# Mutating a minibinder against a MarR-type protein

The target is an HTH marR-type domain-containing protein from Actinomycetota.

Target sequence: MSEGEETLAEAFWAVARMLRGRNKEALAPWDVTPSQFRAVATLARHGRMRLSTLAEHLRIAPRSATEVVDDLQERGLAERTPDPADRRATLVALTAKGVTLAHEVRAARQAESESLFAGLDERDRADLARILRTLRAAGPDEAGRAVPSGRGDVQPRARTGTSTP

Starting binder sequence: MSRKLTKKEARQFLSYMKQFLYSMVKVQELRAIKKALGEPDPALDHALEEAEWAHDDIEFDLMDFLDKVGI

Backbone model:
């Protein structure tokens, strides 16, 4: 039996474990849980939204989203306001402090990603980039997930909206 | 709760890893272009921000998958 197969699987698994540990460490300076940061990141990207919409983005139960928002609000990271178009709905948005936290955490995660690549020499980095481009080109269905995205295909390459689903 | 992945789970794992690595490379490529340009470009800044958010989305999906399979 070939042992090379298990070596590749072990390498991928080791990278996944390292990323999970680094992700946990990256959040520690801000004292936020992964759930709390997922909510912050979602609000930073999409802006103010209904609590029910946030729960859908996070793929959690509405009561769990309420608990996360309660925690964020207590910490001054998010705020609630009534929806003027529907008084039974609540809008959630980041505060200025929440926006700052979102930017700081994203910057820290980017620095961690650069550190990950720092261990590869220039040849290995070029090879990795080439291999990943080849895999992207060779598997359009898997790379294109929900091909009909509803956003329309604006630009396919190095443009805003860099990849359409 | 460590366990062996089923064939379906292994395929899903590889799909998430491919997406994660590709999105990371794309962010780094756009950052390199921005650094080389040396001046603000709103279209490039927007493209970079979109790439960073897409990378965040895939990372969350990968971490949720790892939690689900007991890693």
């Amino acid at each position: 039996m070939s042992e090379g197969e298990e070596t590749l699987a072990e390498a991928f698994w080791a990278v996944a474990r390292m990323l999970r540990g680094r992700n946990k460490e990256a959040l520690a300076p801000w004292d936020v849980t992964p759930s709390q940061f997922r909510a912050v990141a979602t609000l930073a990207r999409h802006g103010r939204m209904r609590l029910s919409t946030l729960a859908e983005h996070l793929r959690i139960a509405p009561r769990s989203a309420t608990e996360v928002v309660d925690d964020l609000q207590e910490r001054g990271l998010a705020e609630r306001t009534p929806d003027p178009a529907d008084r039974r709905a609540t809008l959630v948005a980041l505060t200025a402090k929440g926006v700052t936290l979102a930017h700081e955490v994203r910057a820290a995660r980017q620095a961690e990603s650069e550190s990950l690549f720092a261990g590869l020499d220039e040849r290995d980095r070029a090879d990795l980039a080439r291999i990943l481009r080849t895999l992207r080109a060779a598997g359009p269905d898997e790379a294109g997930r929900a091909v009909p995205s509803g956003r329309g295909d604006v630009q396919p390459r190095a443009r805003t909206g860099t990849s359409t689903p | 709760m460590s366990r062996k992945l089923t064939k379906k789970e292994a395929r899903q794992f590889l799909s998430y890893m491919k997406q994660f690595l590709y999105s990371m490379v794309k962010v780094q490529e756009l950052r390199a272009i921005k650094k080389a340009l040396g001046e603000p470009d709103p279209a490039l800044d927007h493209a970079l921000e979109e790439a960073e958010w897409a990378h965040d989305d895939i990372e969350f999906d990968l971490m949720d998958f790892l939690d689900k399979v007991g890693i």

Every structure, gain, loss and neutral result described here is computed rather than measured.

## Aspartate 56 to glutamate, methionine 63 to phenylalanine

This binder variant comes out ahead in the prediction and becomes the template, the design that receives further mutations. Binder Phe63 keeps methionine's contacts with target Leu19 and Arg20 and adds Asn23, while position 56 moves its salt bridge from target Arg109 to Arg106. The broad ring may fit better, but the pose also shifts, and neither mutation can be credited alone.

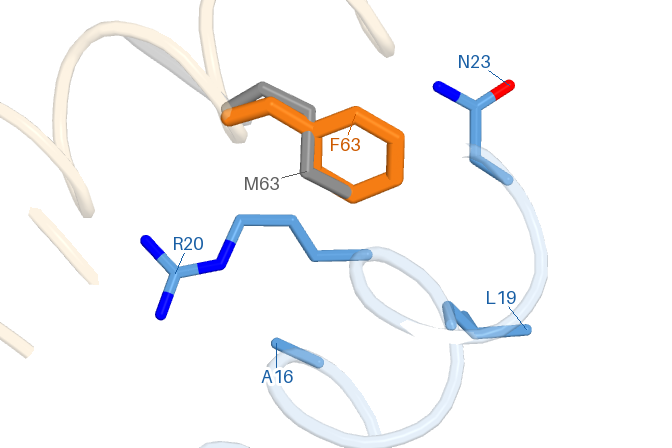
Methionine 63 to phenylalanine, old side chain in gray and new in orange, with target Leu19, Arg20 and Asn23 in blue. Here and below, any dashes link polar atoms that lie close in one sampled model; the text follows the consensus of the predictions, so the two can differ.

## Tryptophan 53 to phenylalanine

The mutation is predicted to be tolerated, without displacing the template. The smaller ring loses target Ala44 but still lies against Arg45 and Arg106, suggesting that tryptophan's extra bulk adds little.

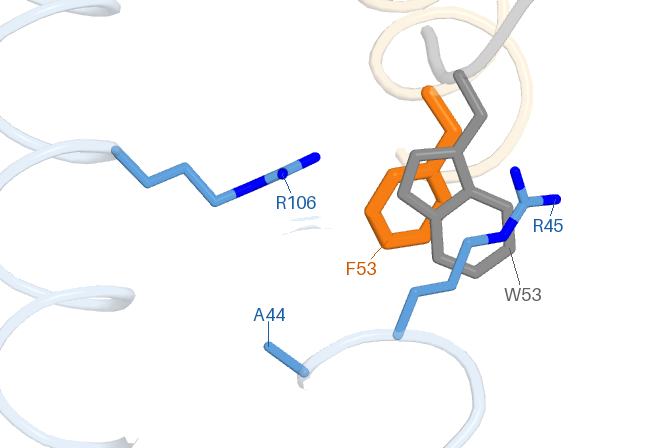
Tryptophan 53 to phenylalanine, beside target Ala44, Arg45 and Arg106.

## Glutamate 50 to asparagine, aspartate 57 to tryptophan

This variant scores about level with the template and is set aside. Both positions give up salt bridges to target Arg45. Binder Asn50 hydrogen-bonds to it instead, and Trp57 rests against target Arg38, His57 and Leu58. In the shifted pose, binder Glu49 pairs with target Arg45, perhaps compensating.

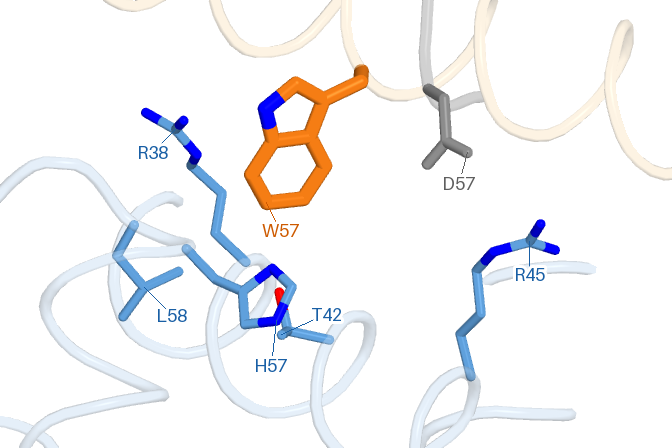
Aspartate 57 to tryptophan, with target Arg38, Arg45, His57 and Leu58.

## Lysine 8 to leucine, phenylalanine 63 to glutamate

Together these are predicted to be damaging, so the template stands. The variant cannot be placed reliably on the target, leaving its contacts unknown. Binder Lys8 has no consistent partner in the template, so suspicion falls on losing the Phe63 ring from target Leu19, Arg20 and Asn23.

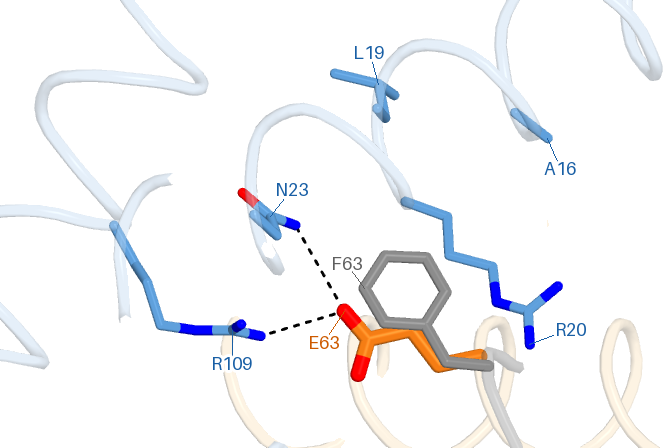
Phenylalanine 63 to glutamate, with target Leu19, Arg20 and Asn23.

## Glutamate 52 to tyrosine, tryptophan 53 to aspartate

The prediction hardly changes, and neither mutation is kept. Binder Tyr52 replaces polar bonds to target Arg106 and Gln110 with packing, while Asp53 forms salt bridges to target Arg45 and Arg106 in an altered pose. Arginine offers both a packing surface and a charge, so these trades may cancel.

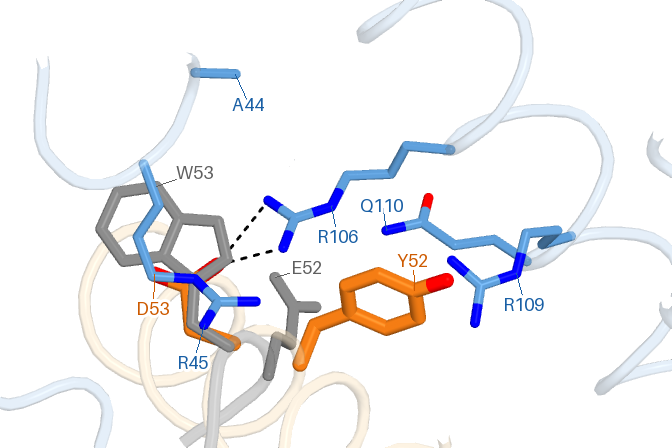
Glutamate 52 to tyrosine and tryptophan 53 to aspartate, near target Arg45, Arg106 and Gln110.

## Phenylalanine 60 to tyrosine, aspartate 67 to tryptophan

The pair scores far below the template and is discarded. In the template, binder Phe60 sits against target Phe37 and Arg38, and Asp67 pairs with target Arg20. Burying a hydroxyl or losing that salt bridge could be costly, but there is no dependable model of the variant to show which.

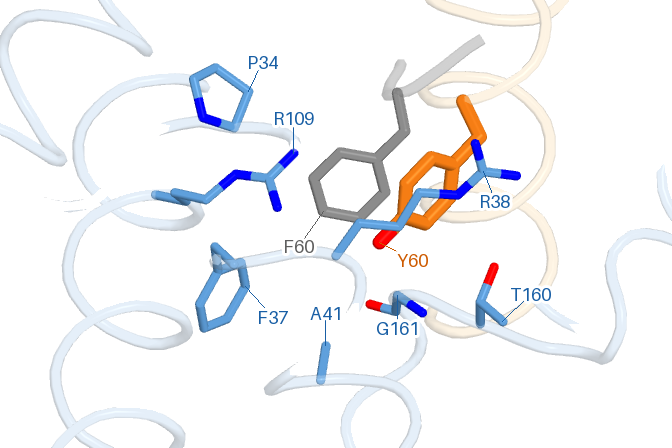
Phenylalanine 60 to tyrosine, among target Pro34, Phe37 and Arg38.

## Lysine 18 to phenylalanine, phenylalanine 20 to valine

These mutations are predicted to strengthen binding greatly, and both enter the template. On the binder's first helix, position 18 exchanges a salt bridge to target Asp141 for contact with Phe12, Leu132 and Leu135. Binder Val20 only grazes target Leu19, and Glu56 gains a salt bridge to target Arg109. Covering a hydrophobic patch with Phe18 is a plausible cause, though it is not tested alone.

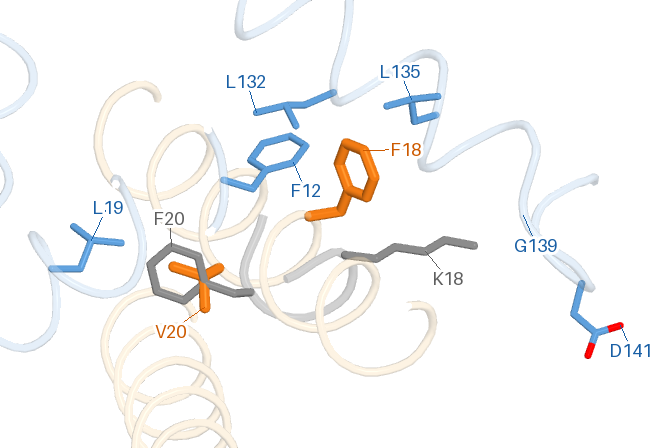
Lysine 18 to phenylalanine and phenylalanine 20 to valine, with target Phe12, Leu19, Leu132 and Leu135.

## Tryptophan 53 to asparagine, phenylalanine 63 to methionine

This variant comes out behind in the prediction and is dropped. Binder Asn53 hydrogen-bonds to target Arg45 and Arg106, but binder Glu50 and Glu52 lose their salt bridges to them. Position 63 no longer reaches target Asn23. Since position 53 has accepted other replacements, losing Phe63 may matter more.

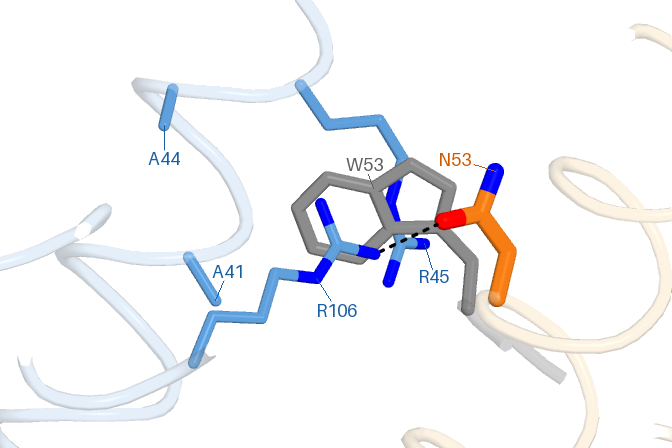
Tryptophan 53 to asparagine, beside target Ala41, Arg45 and Arg106.

## Tryptophan 53 to phenylalanine, glutamate 56 to aspartate

The predicted effect is neutral, and the template is unchanged. Binder Phe53 still touches target Arg45, and Asp56 still pairs with target Arg109. The length of the acid at 56 seems unimportant, which points to Phe63 as the source of the first variant's gain.

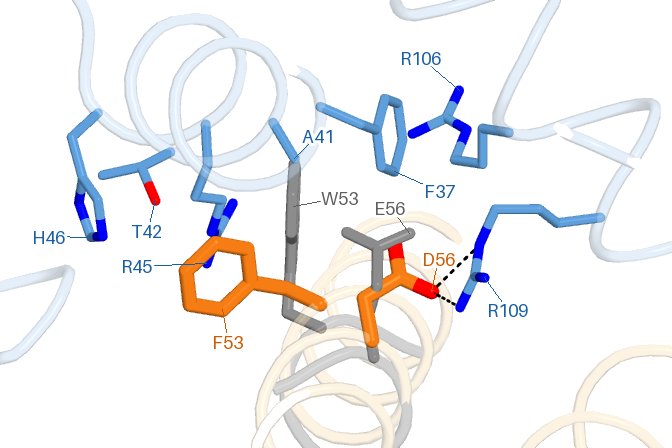
Tryptophan 53 to phenylalanine and glutamate 56 to aspartate, with target Arg45, Arg106 and Arg109.

## Methionine 17 to leucine, methionine 24 to lysine

Binding is predicted to weaken, so both are left out. Binder Leu17 loses target Val15. Binder Lys24 hydrogen-bonds to target Ser113 but lies against the nonpolar Leu116 and Phe117, where a charge may be costly to strip of water.

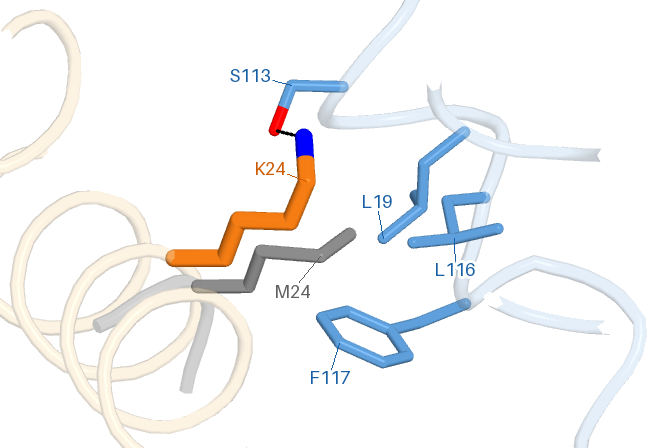
Methionine 24 to lysine, near target Ser113, Leu116 and Phe117.

## Phenylalanine 63 to aspartate, isoleucine 71 to glutamate

The variant scores below the template, which stays. Binder Asp63 and Glu71 form salt bridges with target Arg20 and Arg17 respectively, but the ring's packing against target Leu19, Arg20 and Asn23 disappears. Complementary charge apparently cannot replace that fit.

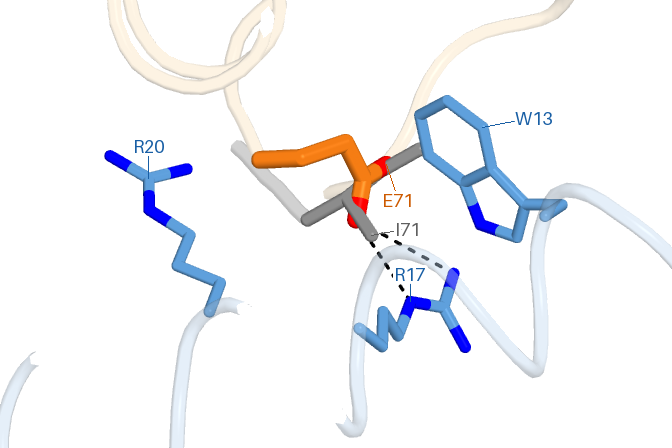
Isoleucine 71 to glutamate, with target Trp13, Arg17 and Arg20.

## Leucine 14 to tyrosine

This mutation is predicted to be advantageous and joins the template. Binder Tyr14 keeps the contact with target Phe12 and extends to Ala9 as the pose adjusts. The larger aromatic side chain probably covers this stretch of target helix more fully.

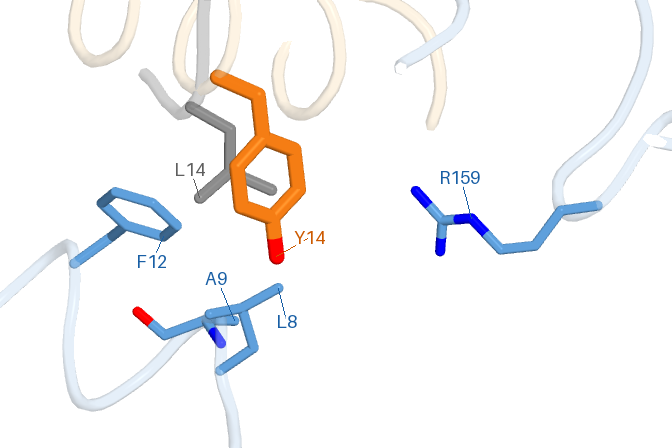
Leucine 14 to tyrosine, beside target Ala9 and Phe12.

## Leucine 66 to arginine

Arginine comes out far behind in the prediction, and the template keeps leucine. Binder Leu66 nestles among target Trp13, Ala16 and Arg20. Arginine hydrogen-bonds to the backbone of target Ala16 but brings its positive charge close to Arg20. The binder shifts, and its Ile71 loses a backbone hydrogen bond to that same arginine. Repulsion and lost packing probably both contribute.

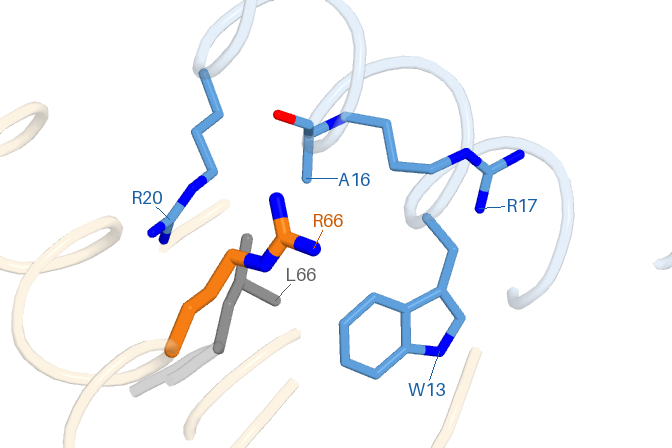
Leucine 66 to arginine, among target Trp13, Ala16 and Arg20.

## Alanine 10 to valine, isoleucine 71 to alanine

This variant scores above the template and replaces it. Binder position 10 has no lasting target contact before or after, while Ala71 keeps target Trp13 and the backbone hydrogen bond to Arg20 but loses Arg17. The pose moves, taking binder Tyr14 off target Ala9. The contacts do not explain the gain.

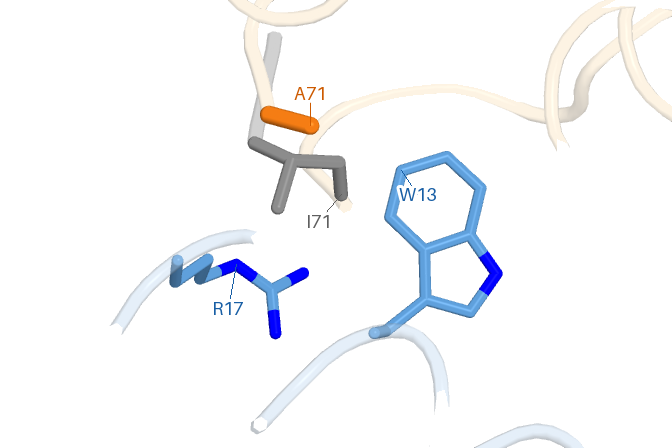
Isoleucine 71 to alanine, near target Trp13 and Arg17.

## Glutamate 50 to leucine

Leucine is predicted to be tolerated but is not adopted. Position 50 loses its salt bridge to target Arg45 and finds no new partner. Binder Glu56 pairs with that arginine instead, suggesting that neighbouring acids can cover for each other.

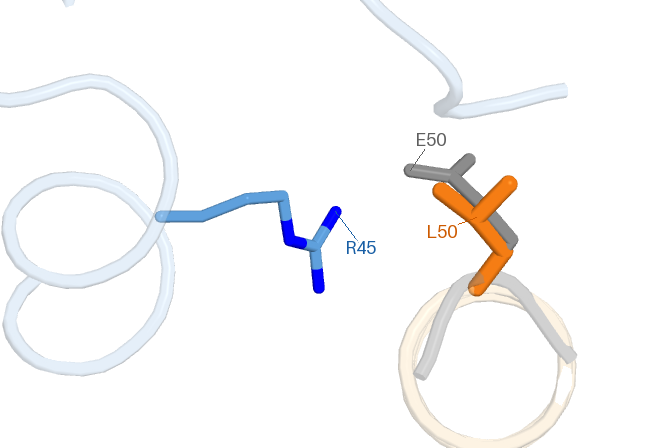
Glutamate 50 to leucine, with target Arg45.

## Tyrosine 22 to tryptophan, alanine 71 to aspartate

Predicted binding stays much the same, and the template holds. Binder Trp22 meets target Leu132, Arg133 and Arg136 just as tyrosine does. Binder Asp71 adds salt bridges to target Arg17 and Arg20, but at a chain end, flexibility and competing water may make these worth little.

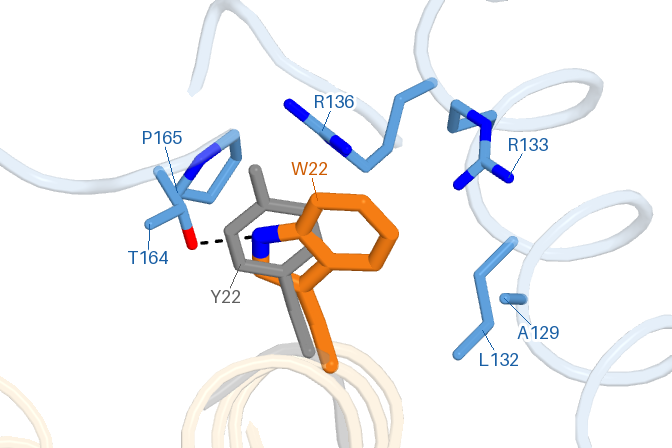
Tyrosine 22 to tryptophan, beside target Leu132, Arg133 and Arg136.

## Tyrosine 22 to glutamate, valine 25 to leucine

The pair scores on a par with the template and is not carried forward. Binder Glu22 gains a salt bridge to target Arg136, while Glu29 loses one to target Arg133. Binder Leu25 trades target Leu132 for Arg125. These exchanges appear to balance.

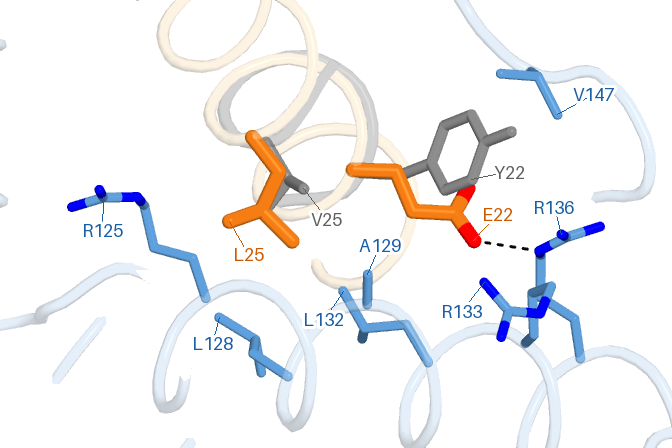
Tyrosine 22 to glutamate and valine 25 to leucine, with target Arg125, Leu132 and Arg136.

## Serine 2 to lysine, methionine 17 to leucine

These mutations are neutral in the prediction, leaving the template in place. Binder position 2 has no regular partner either way, and Leu17 again loses target Val15 while keeping Phe12 and Ala16. This tolerance implicates binder Lys24 in the earlier setback involving Leu17.

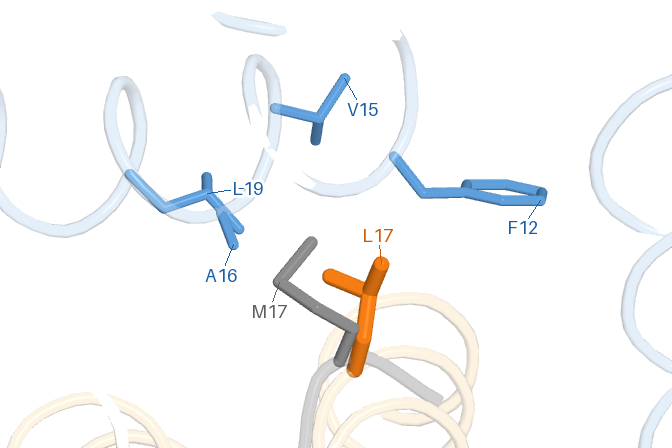
Methionine 17 to leucine, near target Phe12, Val15 and Ala16.

## The resulting design

The best design scores far above the start. It carries alanine 10 to valine, leucine 14 to tyrosine, lysine 18 to phenylalanine, phenylalanine 20 to valine, aspartate 56 to glutamate, methionine 63 to phenylalanine and isoleucine 71 to alanine.

Final binder sequence: MSRKLTKKEVRQFYSYMFQVLYSMVKVQELRAIKKALGEPDPALDHALEEAEWAHEDIEFDLFDFLDKVGA

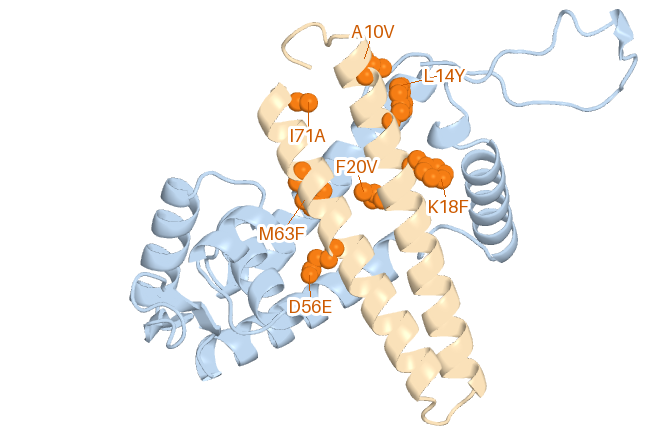
The final complex, with the target pale blue, the binder pale orange and the mutated side chains as orange spheres.

## What the predictions favor

On the binder's first helix, the predictions favor aromatic and nonpolar side chains: Tyr14 against target Phe12, Phe18 against target Leu132 and Leu135, and Met24 against target Leu116 and Phe117. On the second, they favor Phe63 and Leu66 along the target helix bearing Trp13, Leu19 and Arg20. Binder Phe60 and Asp67 are best retained. Among these positions, only 14 and 66 are tested singly.

Binder acids from 50 to 57 complement the target's arginines, but that region accepts substitutions, as do binder positions 17 and 22. Extra salt bridges bring no evident benefit. The predictions favor keeping charge away from binder positions 24 and 63, and especially keeping arginine out of position 66, beside target Arg20.